# Fitting a nanobody to the loops of a carboxypeptidase family protein

The surface this nanobody covers is made mostly of loops, with aromatic and aliphatic side chains set among acidic ones. It belongs to a carboxypeptidase family protein from Alphaproteobacteria. Every structure and outcome here is computed rather than measured.

Target: MIRPALVLLLLGLSAGITQAQSPSATISGELSYPSDHIPQDLRICAISLLTREGICTSRKTRRGRVTRYELKVPPGSYHVHATTAEWDGPPAYYSEFVTCGLDIKCPSHKPIAVTVKAGERRDGVHPGDWYAN

Starting nanobody: QVQLQESGGGLVQPGGSLRLSCAASGSISNVLAMGWYRQTPGNQRELVATITITGNSIYADSLKGRFTISRENAENTVYLQMNSLKPEDTAIYYCKYLTLREGFGFEEYWGQGTQVTVSS

Here is the predicted structure of the unmutated complex.
Amino acid sequence: MIRPALVLLLLGLSAGITQAQSPSATISGELSYPSDHIPQDLRICAISLLTREGICTSRKTRRGRVTRYELKVPPGSYHVHATTAEWDGPPAYYSEFVTCGLDIKCPSHKPIAVTVKAGERRDGVHPGDWYAN
Amino acid sequence: QVQLQESGGGLVQPGGSLRLSCAASGSISNVLAMGWYRQTPGNQRELVATITITGNSIYADSLKGRFTISRENAENTVYLQMNSLKPEDTAIYYCKYLTLREGFGFEEYWGQGTQVTVSS
């Protein structure tokens, strides 16, 4: 009398592949475009300064005349820009031109690094520099 | 006080051409973009073309290839070359200047409009 041993190969539950995910941060701001509308395909990207990878959205929220975006990103440092297919110029960055002073006399178009910590909400990141070369 | 004045409109036969121009009366600073819009009766004003201070252009898809926007750097003058005109191009054409105001934000200046009529 020989019982066949059922070899139950319990490949253990995949619990051994738990990667700790960084708590996300939020980057948000207002959108603009040198036209009477915001293009429906406008895409906002946070480009990691460390990895050079982009996290992007085309989701927009309009309230009255203000159109906004929100991105959830890992903690880190980013350049934020907007692009659209109809635009033949460079991407519109959140840049020193956007935030500089009170007028165009501040001629810098240098992208601004946006550094966010876990759980942080950073508002006021406006990727609106459509006026760079 | 800045006023915008369009010129170059009129009556033209189908297949013809017109060149619109727009100039500011007076000093205007911080111009970021200049453009052309058109409006037909019963419809909303629509984009024709925009050109930025750096020379980047945006066209309505249906007009690309027939219409060309350009600018004169020294005088902040904007032009619209309209070729192969069709009856459906009949509209009032408005120029617009977009300026950066002190304290952040934008101001729009609009012309009074010029009539373009394409009819045989």

Residues are numbered sequentially along each chain, not by an antibody scheme. Each round changes the nanobody and is compared with the best design so far.

## 1. How does T54D fare in CDR2?

T54D comes out far behind in the prediction. The binder's Thr54 rests against the target's Tyr131, and with aspartate no reliable pose emerges. Putting a charge against that ring is probably costly.

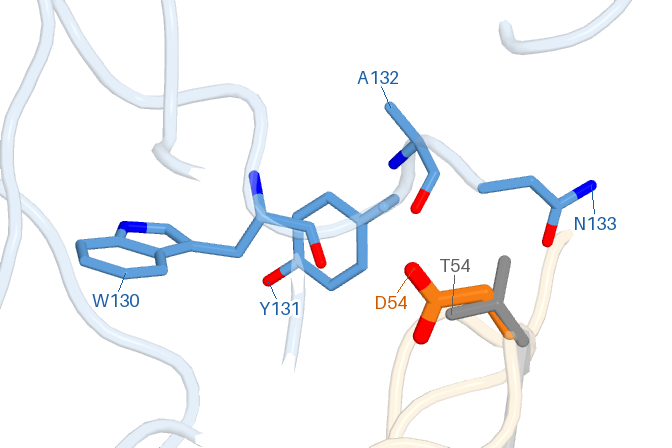
T54D overlaid on the earlier pose near the target's Trp130 and Tyr131, with the old side chain gray, the new one orange and target residues blue. Only one of the repeated predictions is pictured each time, with dashes for its possible hydrogen bonds; some don't hold up in repeat predictions, and the text doesn't count them.

## 2. What does F106L do in CDR3?

F106L comes out ahead and becomes the best design so far. Phenylalanine only grazes the target's Ser32 and Tyr131, whereas leucine settles against the target's Leu102, as the binder's Leu32 now does too. The smaller side chain seems to let a hydrophobic cluster form.

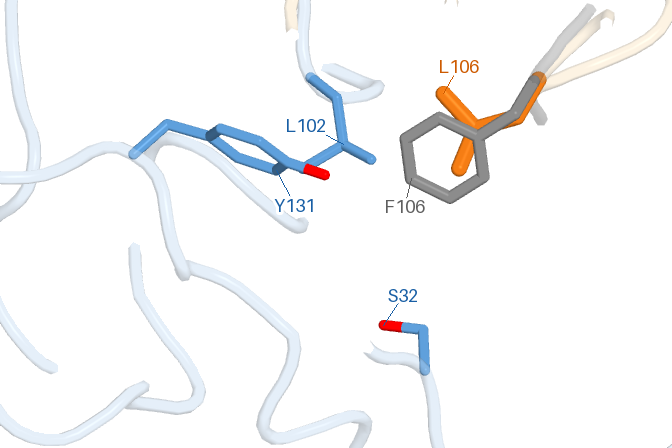
F106L with the target's Ser32, Leu102 and Tyr131.

## 3. What about N30F+T52I?

The prediction puts N30F+T52I far behind, with no dependable pose. In CDR1, Asn30 had hydrogen-bonded to the backbone of the target's Ile104, which a phenylalanine side chain cannot do. In CDR2, Thr52 had nestled among the target's Pro34, Trp87 and Tyr131. Either change could be responsible.

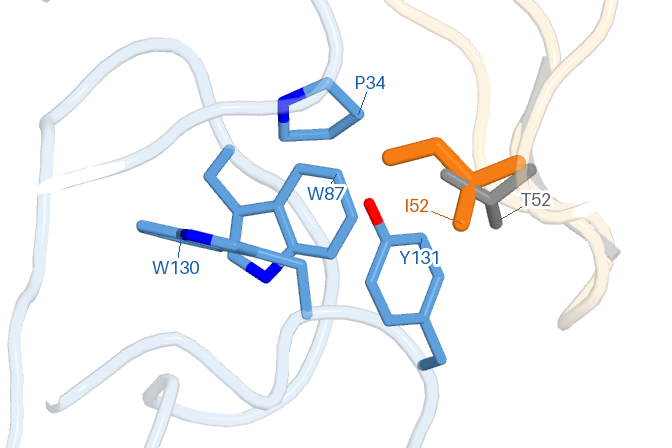
T52I overlaid on the earlier pose, with the target's Pro34, Trp87 and Tyr131.

## 4. How does CDR1 respond to L32F?

L32F lands far behind. The binder's Leu32 fits against the target's Phe97, Leu102 and Tyr131, but the variant cannot be placed with confidence. Phenylalanine is also hydrophobic, so shape is the likely problem.

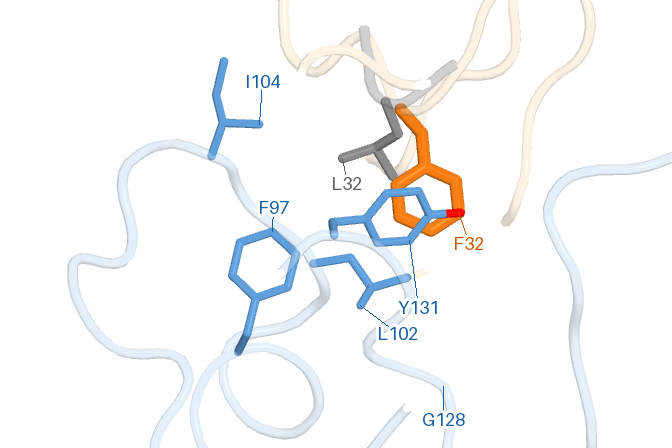
L32F overlaid on the earlier pose, with the target's Phe97, Leu102 and Tyr131.

## 5. What happens with F104G in CDR3?

F104G comes out behind. The binder's Phe104 has no lasting target contact, and glycine just brushes the target's Gly101. Yet the binder's Asn30 loses its hydrogen bond, and its Leu32 leaves the target's Phe97 and Leu102. In this design, the ring may support the loops indirectly.

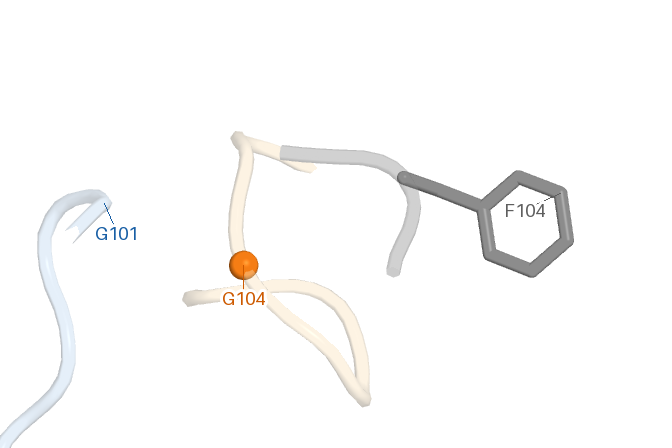
F104G near the target's Gly101, with the old binder overlaid on the new pose.

## 6. Does L100I make a difference?

L100I comes out about level and is not kept. This CDR3 position trades the target's Gly101 and Asp103 for Leu102, while the binder's Ile58 reaches the target's Glu86. The gains and losses apparently cancel.

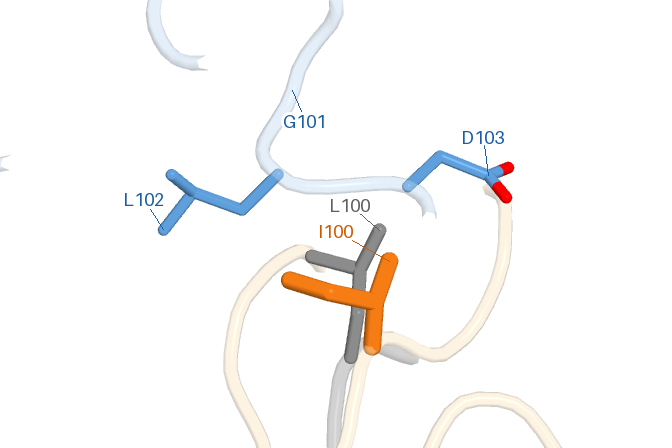
L100I with the target's Gly101, Leu102 and Asp103.

## 7. Where does T50R lead?

T50R falls far behind in the prediction. Threonine in CDR2 only skims the target's Pro34, while arginine lies against it and hydrogen-bonds to its backbone. However, contacts with the target's Tyr33, Phe97 and Asp103 disappear, and the binder's Arg101 nears the target's like-charged Arg65. The long side chain seems to disturb more than it adds.

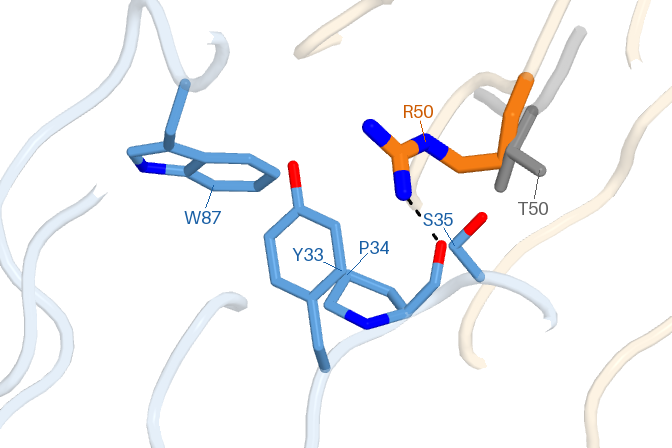
T50R with the target's Tyr33, Pro34, Ser35 and Trp87.

## 8. What comes of N56F+L100A?

N56F+L100A comes out far behind. In CDR2, Asn56 had leaned on the target's Trp87 and hydrogen-bonded to its Asp88. The nanobody now docks differently, with phenylalanine on the target's Glu30, Ser32 and His126 and the alanine holding no stable contact. This round alone cannot separate the changes.

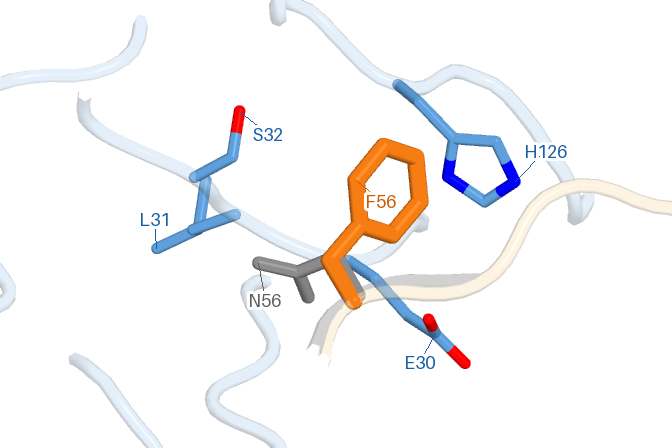
N56F near the target's Glu30, Ser32 and His126, with the old binder overlaid on the new pose.

## 9. How do N56V+I58P fare together?

The pair ends up far behind, again in a different pose. Valine cannot hydrogen-bond to the target's Asp88 and only grazes its Glu30. Position 58 leaves the target's Tyr33, Pro34 and Trp87 for His126, and proline may also distort the CDR2 backbone.

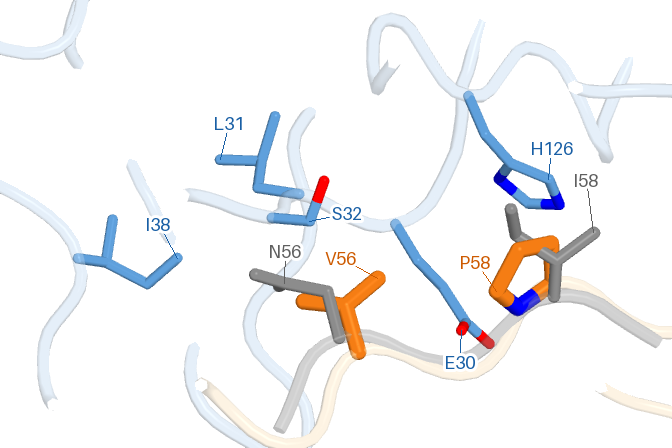
I58P and N56V near the target's Glu30 and His126, with the old binder overlaid on the new pose.

## 10. What does L100A do alone?

L100A comes out ahead and is carried forward. Alanine meets the target's Leu102 instead of Gly101 and Asp103, and the binder's Asn30 and Phe104 pick up the target's Asp103 and Val98, respectively. Although the binder's Leu106 loses the target's Leu102, trimming position 100 may let the loops settle closer. This points to N56F as the trouble in round 8.

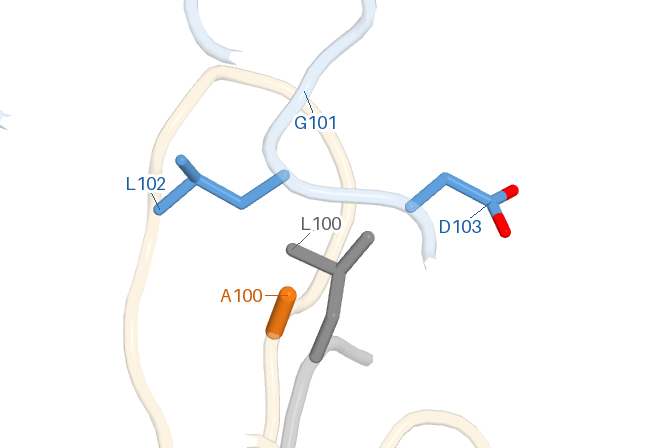
L100A with the target's Gly101, Leu102 and Asp103.

## 11. What about T50R+F104I?

The prediction leaves T50R+F104I far behind. Arginine again bonds to the backbone of the target's Pro34, while position 104 gives up the target's Val98 and Leu102, keeps His126 and adds Ser32. The binder's framework Tyr37 loses its hydrogen bond to the backbone of the target's Asp36. Given round 7, arginine is the likelier cause.

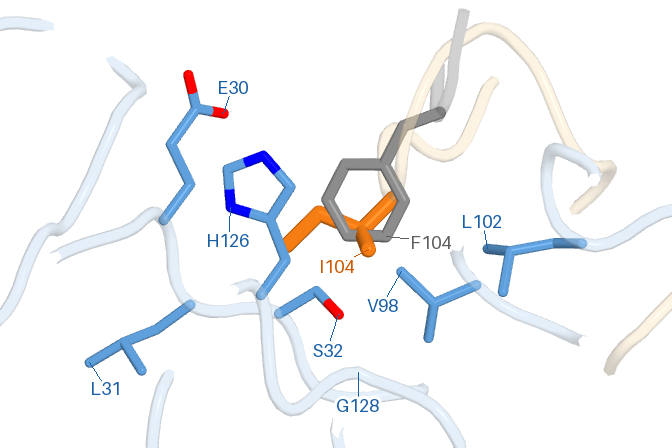
F104I with the target's Ser32, Val98, Leu102 and His126.

## 12. How does N30A+T52S turn out?

N30A+T52S comes out far behind, with no convincing pose. Alanine removes the amide that reached the backbone of the target's Ile104, and serine drops a methyl group beside its Pro34, Trp87 and Tyr131. Either loss could matter.

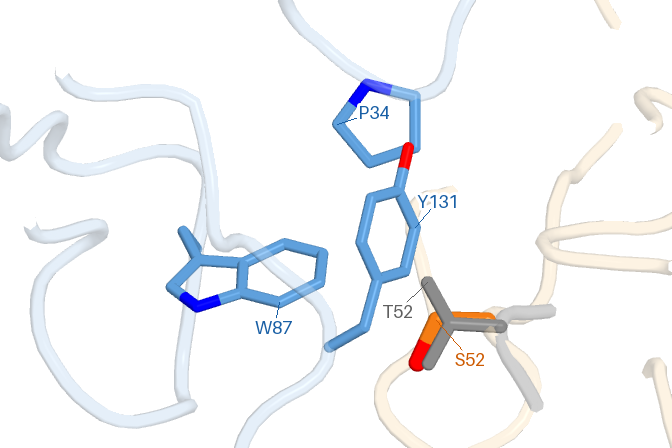
T52S with the target's Pro34, Trp87 and Tyr131.

## 13. What does T52Y bring?

T52Y also trails far behind, and its pose is uncertain. This time the change stands alone, suggesting that the space threonine fills between the target's Pro34, Trp87 and Tyr131 cannot take a ring.

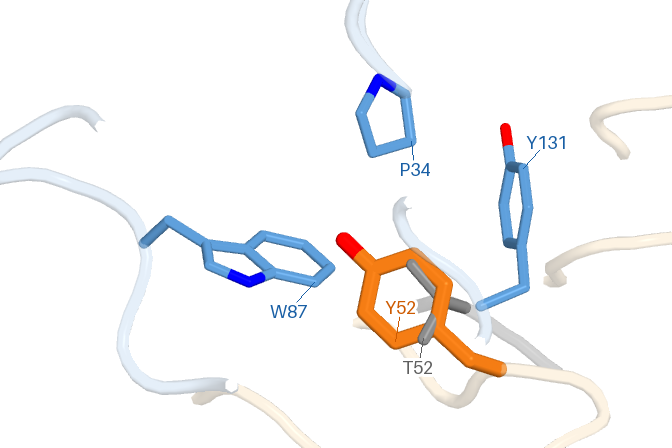
T52Y with the target's Pro34, Trp87 and Tyr131.

## 14. How does CDR3 respond to F104G+E108S?

F104G+E108S comes out ahead in the prediction and becomes the best design so far. Glycine gives up the ring's contacts with the target's Val98 and His126 and only brushes its Gly101 and Leu102. Position 108 has no persistent contact before or after. Elsewhere, the binder's Leu47, Ile58 and Leu106 gain the target's Ser35, Pro34 and Leu102, respectively. Since F104G alone fell behind in round 5, the difference could lie in E108S, in the alanine now at 100, or in both.

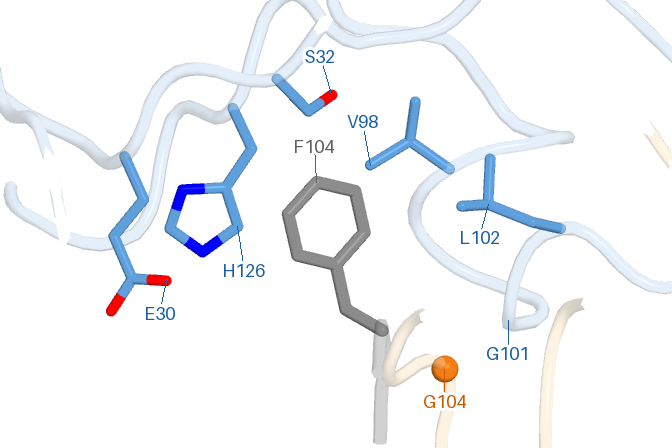
F104G with the target's Val98, Gly101, Leu102 and His126.

## 15. What happens with L32R+T50P?

L32R+T50P drops far behind and yields no trustworthy pose. Arginine brings a charge to the target's hydrophobic Phe97, Leu102 and Tyr131, while proline may strain the strand facing its Pro34. The two effects cannot be untangled.

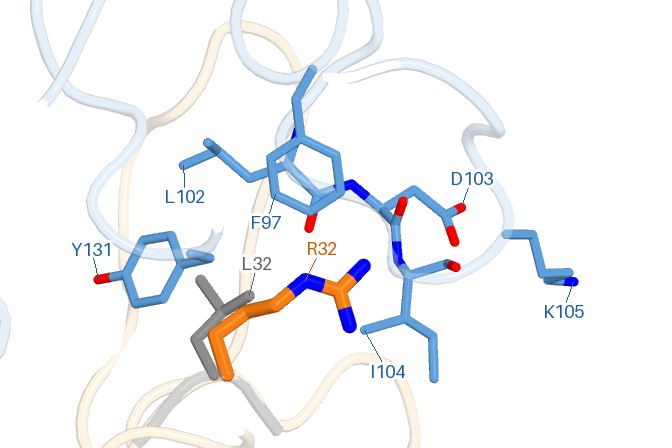
L32R overlaid on the earlier pose, with the target's Phe97, Leu102 and Tyr131.

## 16. Does R101H matter?

R101H finishes roughly even and is not adopted. Both side chains merely skim the target's Gly101, so this CDR3 position seems peripheral. A new hydrogen bond from the binder's Asn30 to the backbone of the target's Leu102 brings no clear advantage.

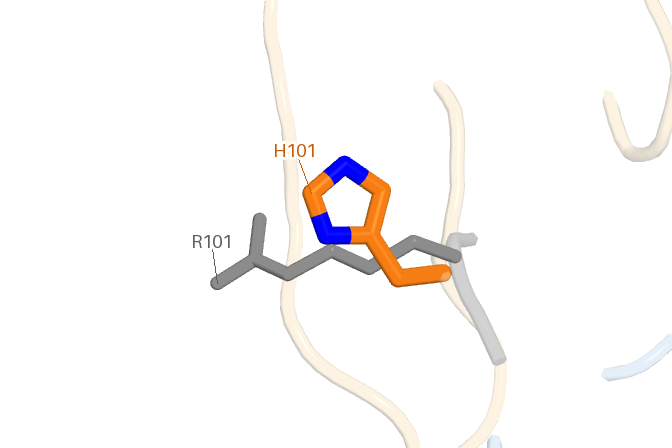
R101H, with no target residue close enough to be drawn.

## 17. Where does L32Q land?

L32Q comes out far behind. Glutamine keeps the target's Tyr131 and hydrogen-bonds to the backbone of its Leu102, but no longer nests against Phe97 or Leu102. The binder's Asn30 also lets go of the target's Asp103 and Ile104. A polar bond appears a poor substitute for leucine's fit.

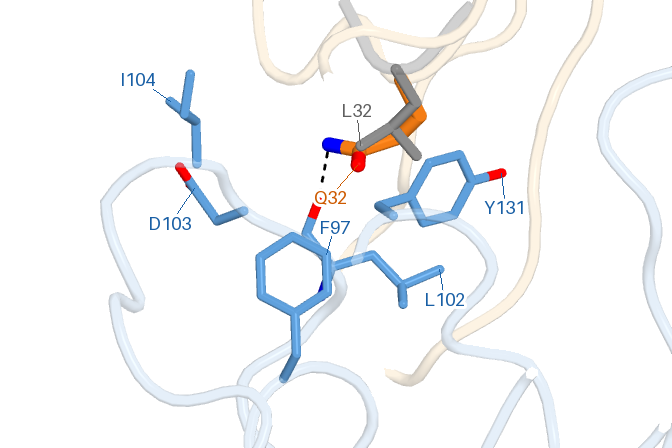
L32Q with the target's Phe97, Leu102 and Tyr131.

## 18. What comes of V31F+L32M?

The prediction places V31F+L32M far behind. Phenylalanine loses valine's light touch on the target's Ile104, and methionine keeps the target's Phe97 and Tyr131 but misses Leu102. The binder's Asn30 again loses its hold. Either CDR1 change could be to blame.

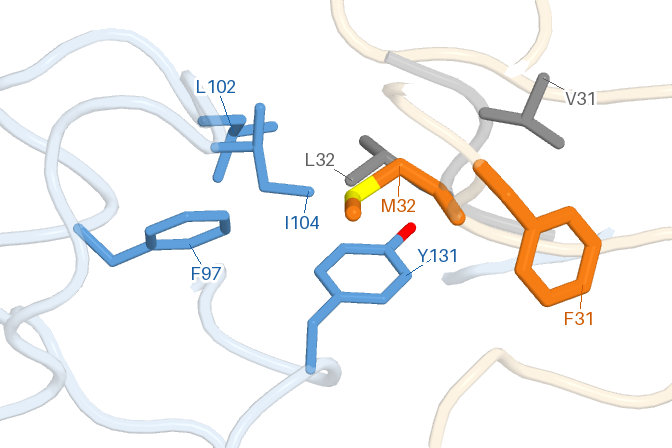
L32M and V31F with the target's Phe97, Leu102, Ile104 and Tyr131.

## What does this target want from a binder?

The best design overall is that of round 14, carrying L100A+F104G+F106L+E108S. It comes out far ahead of the start in the prediction, with a confidently modelled interface.

Final nanobody: QVQLQESGGGLVQPGGSLRLSCAASGSISNVLAMGWYRQTPGNQRELVATITITGNSIYADSLKGRFTISRENAENTVYLQMNSLKPEDTAIYYCKYLTAREGGGLESYWGQGTQVTVSS

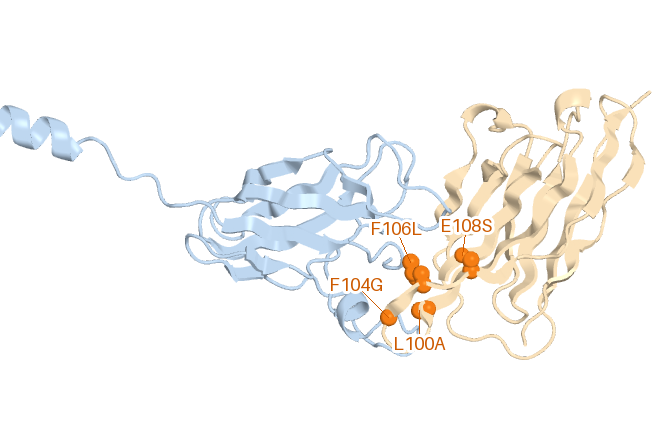
The final complex, with the target pale blue, the binder pale orange and side chains that differ from the start as orange spheres.

The predictions favor keeping CDR1 and CDR2 intact. The binder's Leu32 suits the target's Phe97, Leu102 and Tyr131. Compact, uncharged threonines at 50, 52 and 54, together with the hydrophobic Ile58, cover the target's Pro34, Trp87 and Tyr131. The binder's Asn30, Tyr37 and Asn56 supply hydrogen bonds to the target's Ile104 backbone, Asp36 backbone and Asp88, respectively, though none of the three was changed alone.

In CDR3, the predictions favor smaller aliphatic side chains against the target's Leu102, with alanine at 100 and leucine at 106. Glycine at 104 is favored only alongside Ala100 and Ser108. They argue against rings at 32, 52 or 56, glutamine at 32, arginine at 50 and aspartate at 54, even where such a change offers a new hydrogen bond.